The binder covers a largely helical face of a GST N-terminal domain-containing protein from Grimontia sp. AD028. Along the main helix of this face, small alanines and larger hydrophobic residues lie among lysines and an arginine, and neighboring loops extend the surface with a tyrosine and several polar groups. The binder is a three-helix miniprotein of 71 residues.

Target sequence: MNKIFKNAGLMPSKTIHTKKGRSMPELNAHNLYHKNYCPFCLKVRAALKMMNLDVALVDVGADREAYQELVTEGGRGMVPCLRIEHDDGTVEWMYESDDIIEYFEENFAK

Starting binder sequence: QIKREELYRFTFEYFKEEMKEYKELYKEVKKNKEISEEERKYYEEGFDSFEKLYKKMSKMSEEEFVEYLQQ

The two are predicted to dock like this:
């Protein structure tokens, strides 16, 4: 399995349209920026598995361009970081593993 | 809501699995002659970080690992 080459091509397209009033973004509008060997990233991934949520991963340890995007667009080169693309075209970068877990618990867990 | 104690224990097991997979990934990167020198150096820096962290965390009890994750 060659995750390195696959991760370089996994960045999703931006949202198709913007609406007035903000609805909760669908799960497929989320990307978790992470490194495989990062324990706090594993905590988030474990939580997602326990909630049965399939969230796209961006491996910044294997994808240098994704790391550069995290620094320039997110503001810090720290992982885990959740990228949320809202329907109005804005992008939110959420740092801190416990905040990310709470976000999914509140908005997507049954 | 997920129980945090269960999360930490699951994370500990997940960490052990991921460490095995990362070692295998790095072996494949070392064999790959199609990547650029800059890309190879980037992966090697990641592997060095992994080795340091792996040595530290492989000696941890489950309780020590949980305490680490609560920082």
């Amino acid at each position: 399995m060659n995750k390195i080459f696959k991760n370089a091509g996994l960045m999703p397209s931006k949202t198709i349209h913007t609406k007035k009033g903000r609805s909760m973004p669908e799960l497929n509008a989320h990307n978790l920026y992470h490194k495989n060997y990062c324990p706090f990233c594993l905590k988030v991934r474990a939580a997602l598995k326990m909630m049965n949520l399939d969230v796209a991963l961006v491996d910044v340890g294997a994808d240098r361009e994704a790391y550069q995007e995290l620094v320039t667009e997110g503001g810090r080169g720290m992982v885990p970081c959740l990228r949320i693309e809202h329907d109005d075209g804005t992008v939110e970068w959420m740092y801190e593993s416990d905040d990310i877990i709470e976000y999914f618990e509140e908005n997507f867990a049954k | 809501q997920i129980k945090r104690e269960e999360l930490y224990r699951f994370t500990f097991e997940y960490f052990k699995e991921e460490m095995k997979e990362y070692k295998e990934l790095y072996k494949e990167v070392k064999k790959n002659k199609e990547i650029s020198e800059e890309e190879r150096k980037y992966y090697e820096e990641g592997f060095d970080s992994f080795e340091k962290l792996y040595k530290k965390m492989s000696k941890m009890s489950e309780e020590e690992f949980v305490e680490y994750l609560q920082q």

In the starting design, binder helix 1 runs along target L42, K43, R45, A46, A47, K49 and M50. Helix 2 meets target Y37, P39 and the stretch from V60 to R64, and helix 3 lies over target P39, F40 and K43. All structures and mutational effects described here are inferred from computational prediction rather than measured. Every replacement is made in the binder, and each mutant is built from and compared with the running best, initially the starting design.

The mutant combining R4→N, E38→A, Y43→R and L69→P is predicted to be deleterious. L69 rests against target P39, F40 and K43 and hydrogen bonds to K43 through its backbone, whereas P69 only grazes F40. R43 has a looser hold on target A62 than the tyrosine, and N4 and A38 give up marginal contacts with target I101 and R64. The binder shifts, gaining a hydrogen bond from Q70 to target D98 but losing several helix 1 contacts. Proline may distort helix 3, although its effect is not isolated.

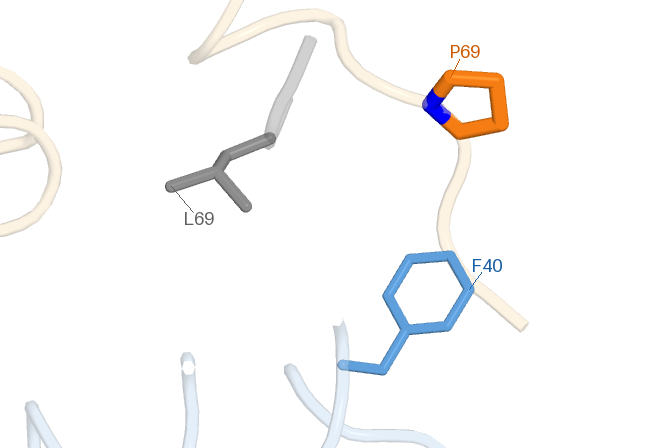
L69→P near target F40, with the old binder laid onto the new pose, the old side chain in gray, the new one in orange and target residues in blue. Each close-up shows one of several predicted models, with close polar atoms joined by dashes; some don't hold up in repeat predictions, and the text doesn't count them.

The calculation favors E5→R, L7→F, S49→Q and L69→M together. F7 keeps the leucine's contacts with target K43, A47 and M50, while target A46 is now met by binder T11, which leaves L42 and K43. Q49 remains against target Y37, M69 retains target P39 and K43 along with the backbone hydrogen bond, and position 5 stays off the interface. Binder Y22 and Y42 also reach target N36 and Y37, respectively. No single replacement can be credited, and all four enter the running best.

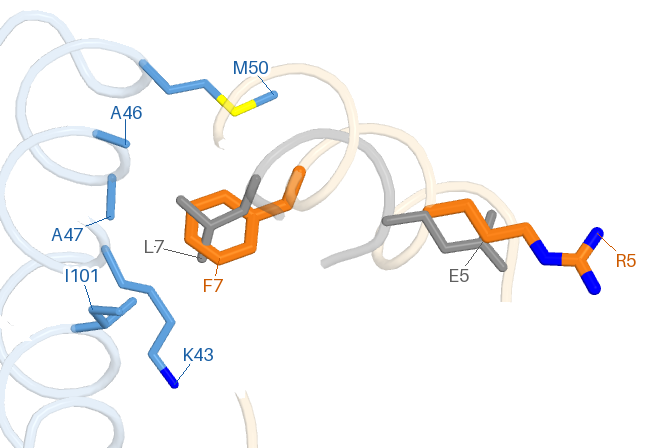
L7→F and E5→R, shown with target K43, A46, A47, M50 and I101.

F7→H is disfavored. Histidine touches the same target K43, A47 and M50 and adds a hydrogen bond to the K43 backbone, while binder F15 loses contact with target P39. The new bond probably does not repay the cost of burying a polar ring against a mostly nonpolar patch.

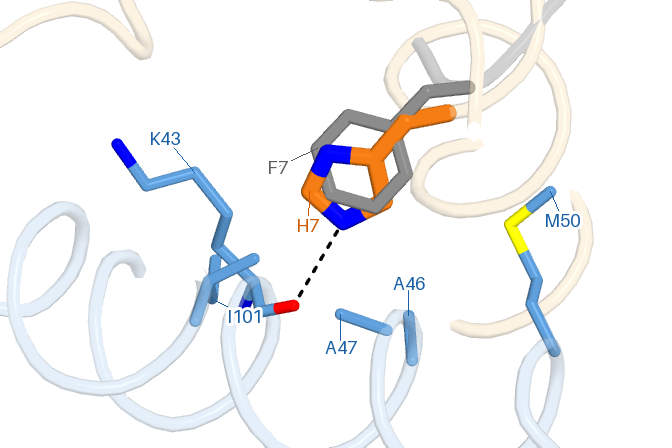
F7→H, shown with target K43, A46, A47, M50 and I101.

F10→M is predicted to be strongly deleterious. The phenylalanine lies across target A46, K49 and M50, and with methionine the binder can no longer be placed reliably. A rigid, flat ring may cover this shallow surface better than a flexible chain, but there are no dependable new contacts to confirm this.

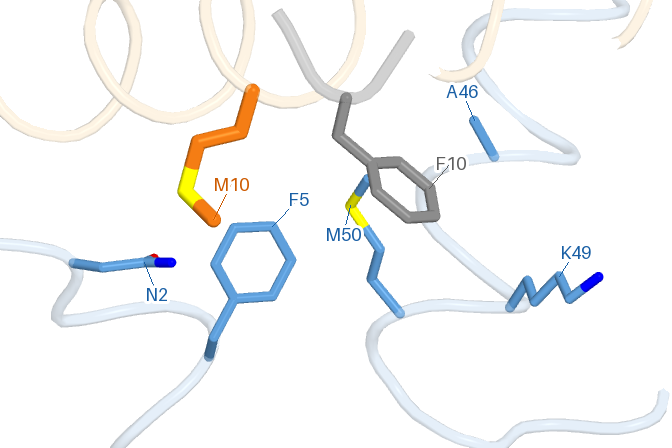
F10→M, shown with target N2, F5, A46, K49 and M50.

The calculation disfavors E18→S. Glutamate forms a salt bridge with target R45 and leans on target L42, whereas the short, neutral serine only brushes L42. Elsewhere, binder Y8 gains target K43 and binder M69 loses target P39. Removal of the charge pair is the likeliest cause of the decline.

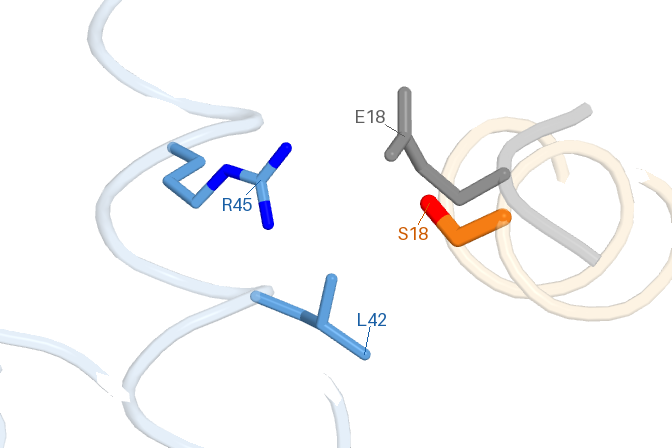
E18→S, shown with target L42 and R45.

M19→Y is predicted to be beneficial. Neither the methionine, in the running best, nor the tyrosine touches the target consistently. Binder Y14 gains a hydrogen bond to target R45 and Y8 meets target K43, while binder Y42 loses contacts with target Y37 and D59. The benefit may be indirect, through the way the binder's helices sit together. Y19 is carried forward.

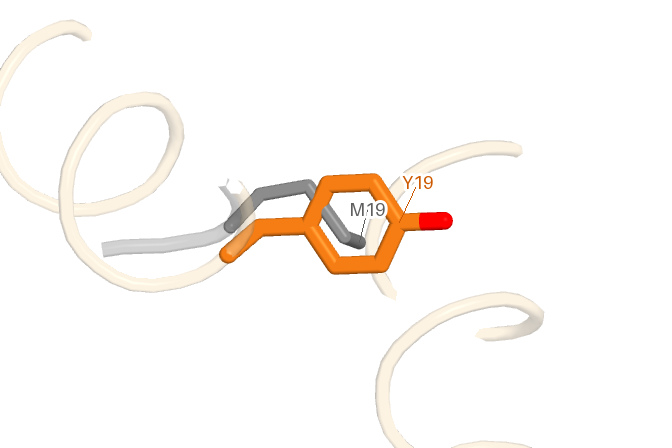
M19→Y, with no target residue close enough to be drawn.

Combining Y14→E, Y42→S, Q49→V and F50→V is strongly disfavored. Before replacement, Y14 hydrogen bonds to target R45 and covers A46 and K49, and Y42 hydrogen bonds to target D59 and the A62 backbone. Q49 and F50 both meet target Y37, with F50 also reaching L42. The mutant has no reliable binding arrangement. Stripping aromatic rings from both helices plausibly removes too much buried surface, though the individual costs are unknown.

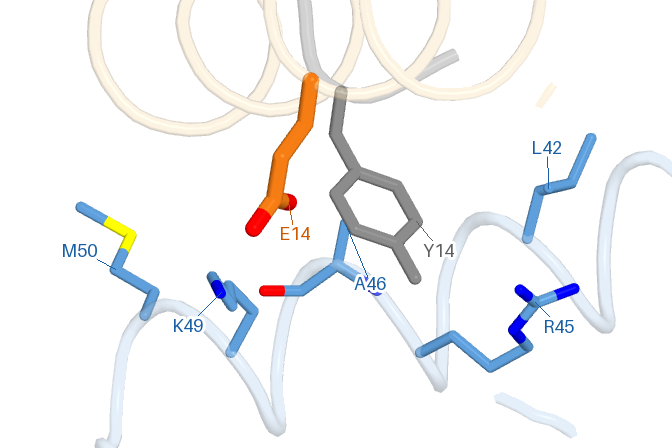
Y14→E, with the mutant laid onto the earlier design's pose, shown with target L42, R45, A46, K49 and M50.

F15→Y is predicted to be deleterious. Both rings lie against target L42, so the contacts do not explain the difference. The added hydroxyl may be poorly accommodated in this hydrophobic spot.

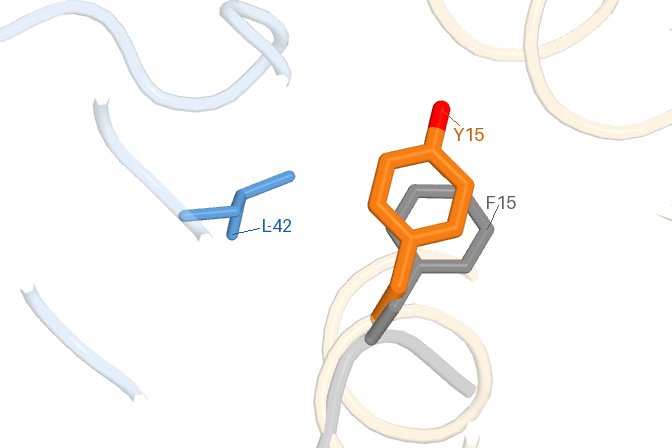
F15→Y, shown with target L42.

F15→I is favored by the calculation. Again the partner is target L42, before and after. Taken with the tyrosine result, this suggests that a compact, branched aliphatic side chain fits beside the leucine better than a ring, although the contacts alone do not show why. I15 joins the running best.

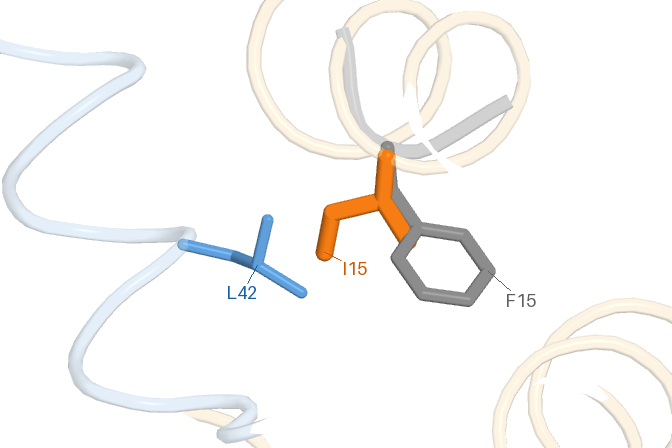
F15→I, shown with target L42.

For T11→W, the predicted effect is strongly deleterious. Threonine sits against target K43 and A46. Tryptophan keeps both, reaches target F40 and hydrogen bonds to the P39 backbone, and other binder residues gain contacts too. However, binder M69 loses both its contact and its backbone hydrogen bond with target K43. The bulky indole appears to crowd helix 3 away from that lysine.

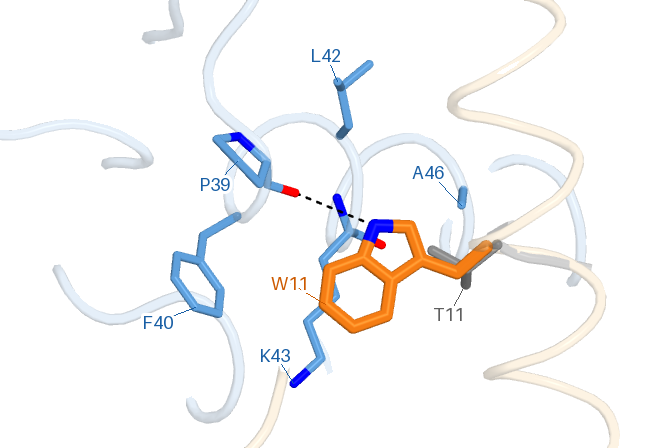
T11→W, shown with target P39, F40, L42, K43 and A46.

The set Y8→W, Q49→L, Y68→I and Q70→F is strongly disfavored. W8 meets target K43 more fully than the tyrosine, and L49 stays on target Y37. I68, however, loses the contact of Y68 with target P39, and F70 loses the glutamine's slight contacts with target F40 and K43. Binder L53 and M69 also leave P39. Uncovering this proline may account for the penalty, which cannot be assigned to one replacement.

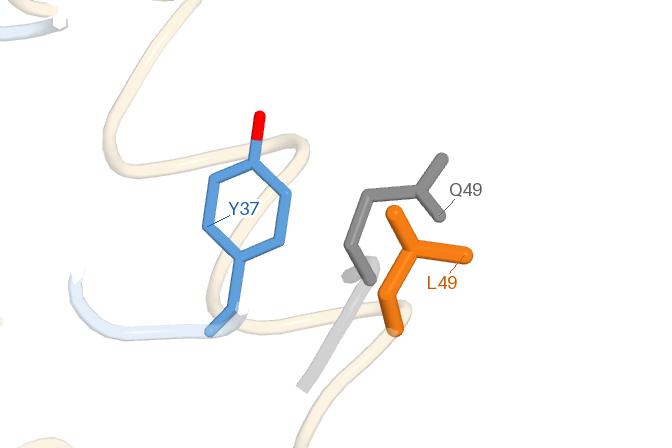
Q49→L, shown with target Y37.

D48→E is predicted to be neutral. Neither side chain has a lasting contact with the target and the charge is conserved, so little change would be expected. The running best keeps D48.

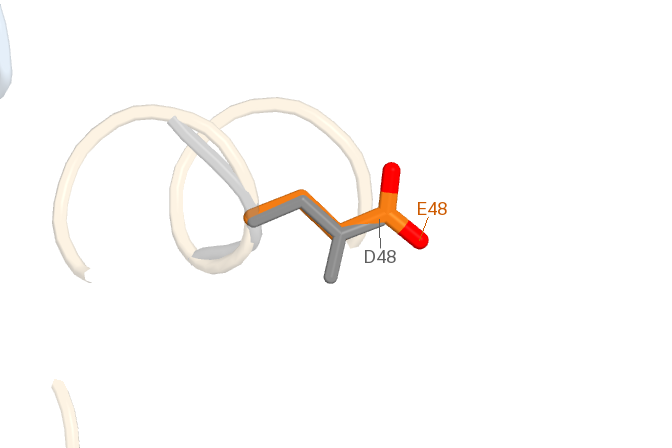
D48→E, with the old binder laid onto the new pose and no target residue close enough to be drawn.

The calculation strongly disfavors the mutant carrying F10→Y, I15→Y, E18→Q and Y22→S. Y10 preserves the contacts with target A46, K49 and M50, and Y15 keeps target L42 while adding P39 and a hydrogen bond to the Y37 backbone. Q18 reduces the salt bridge with target R45 to a hydrogen bond, and S22 no longer reaches target N36. The result agrees with the earlier penalties for tyrosine at 15 and loss of charge at 18, without separating their contributions.

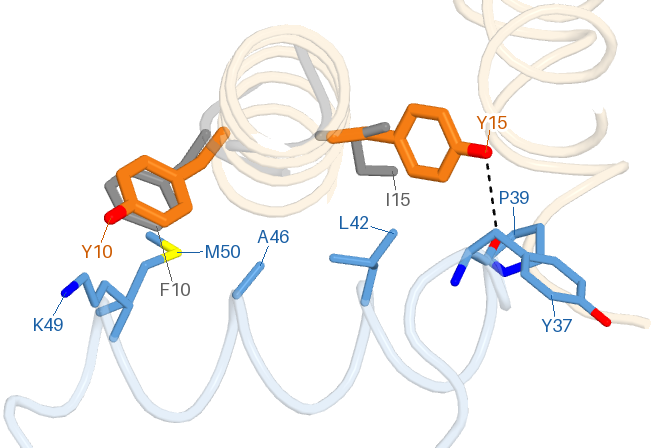
F10→Y and I15→Y, shown with target Y37, P39, L42, A46, K49 and M50.

The predicted effect of G46→E is neutral. Glycine only skims target Y37, whereas glutamate lies against target N36 and Y37 and hydrogen bonds to N36. It also brings a negative charge close to target D59, and this repulsion may cancel the gain. The replacement is not retained.

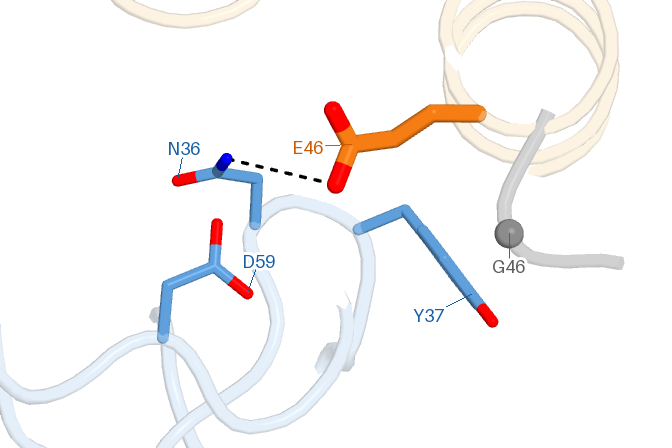
G46→E, shown with target N36, Y37 and D59.

Together, F7→Y, F10→E, E38→Q and L53→I are predicted to be deleterious. Y7 trades target K43 and A47 for M50, and E10 keeps M50 but loses target A46 and K49. Q38 gives up a salt bridge with target R64, while I53 stays on target P39. Thinner hydrophobic cover and the lost charge pair could both contribute. The contacts do not explain why this mutant suffers less than F10→M alone.

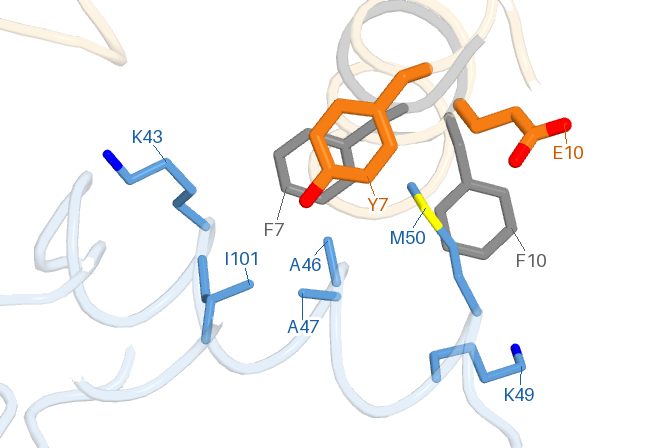
F7→Y and F10→E, shown with target K43, A46, A47, K49, M50 and I101.

T11→A is neutral in the calculation. Alanine loses the threonine's contact with target K43 and only just reaches A46, but binder F7 now touches A46 and may compensate. Set against the tryptophan result, this suggests that small size matters more here than the hydroxyl. T11 stays in the running best.

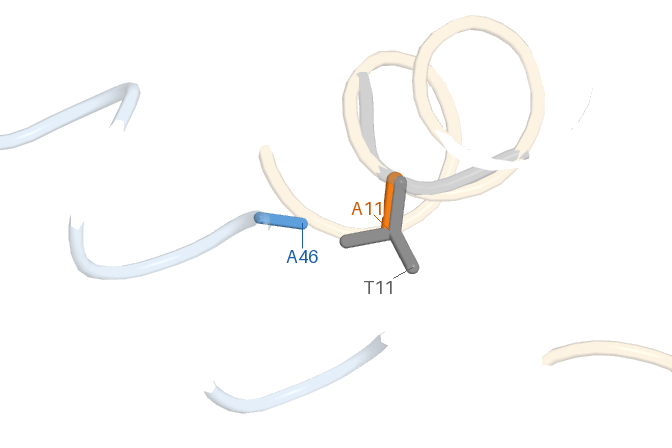
T11→A near target A46, with the old binder laid onto the new pose.

Introducing Y22→F, F50→L, Y68→W and M69→E is predicted to be strongly deleterious. F22 and W68 keep their contacts with target N36 and P39, respectively. L50 withdraws from target N36 and Y37 and scarcely reaches L42. E69 still touches target K43 but loses P39 and the backbone hydrogen bond, and forms no salt bridge. New contacts between the binder's N terminus and target M50 and E105 apparently do not offset these changes, whose separate effects are unresolved.

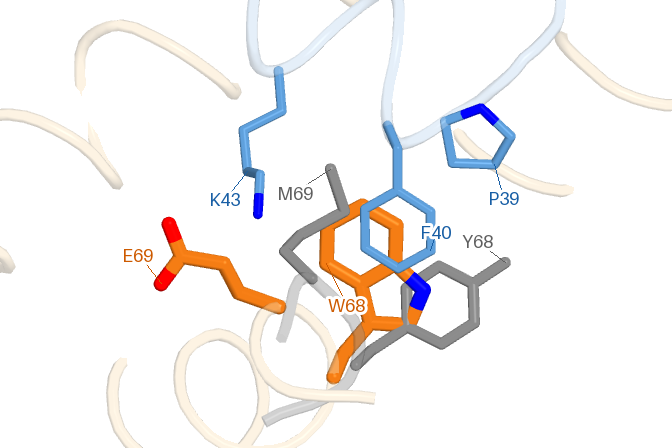
M69→E and Y68→W, shown with target P39, F40 and K43.

The combination F7→I, I15→V, L53→Y and Y68→L is strongly disfavored by the calculation. I7 keeps target A47 but exchanges K43 for M50, while V15 and Y53 stay on target L42 and P39, respectively. L68 leaves P39 and only grazes target F40, and binder M69 loses P39 as well. Binder R4 and Y8 gain a salt bridge and a hydrogen bond with target D98. As in the mutant containing Y68→I, the decline accompanies the retreat of helix 3 from P39, though other replacements may share the blame.

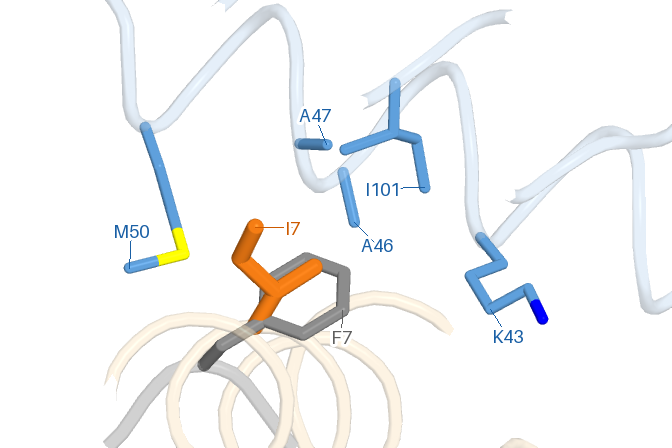
F7→I, shown with target K43, A46, A47, M50 and I101.

The best design overall carries E5→R, L7→F, F15→I, M19→Y, S49→Q and L69→M. The calculation favors it over the starting design by a wide margin and models its interface with confidence.

Final binder sequence: QIKRREFYRFTFEYIKEEYKEYKELYKEVKKNKEISEEERKYYEEGFDQFEKLYKKMSKMSEEEFVEYMQQ

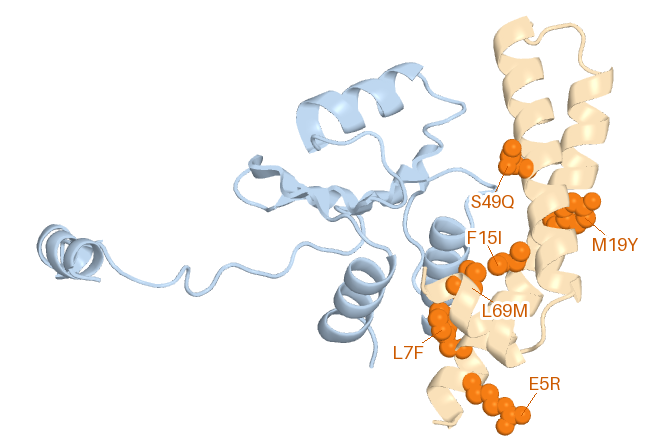
The whole final complex, with the target in pale blue, the binder in pale orange and side chains that differ from the start as orange spheres.

Against this target, the predictions favor hydrophobic cover of the main helix with charged partners at its edges. Single replacements give the clearest guidance, all in binder helix 1. Phenylalanine is preferred to histidine at 7, over target K43 and A47, and to methionine at 10, over target A46, K49 and M50. Position 11 suits a small residue, 15 an isoleucine against target L42, and 18 a glutamate paired with target R45. Tyrosine at 19 helps without touching the target.

Evidence for the rest of the interface comes from combined replacements and is less certain. It supports aromatic residues at binder 14, beside target R45, at 42, beside target D59 to A62, and at 50, over target N36, Y37 and L42. It also supports binder E38 opposite target R64, and binder L53, Y68 and M69 enclosing target P39, with the backbone of M69 bonded to target K43. The predictions argue against tryptophan at 11, polar rings at 7 or 15, loss of the charge at 18, and changes that draw helix 3 away from target P39 and K43. Extra contacts or hydrogen bonds are not in themselves enough to improve predicted binding.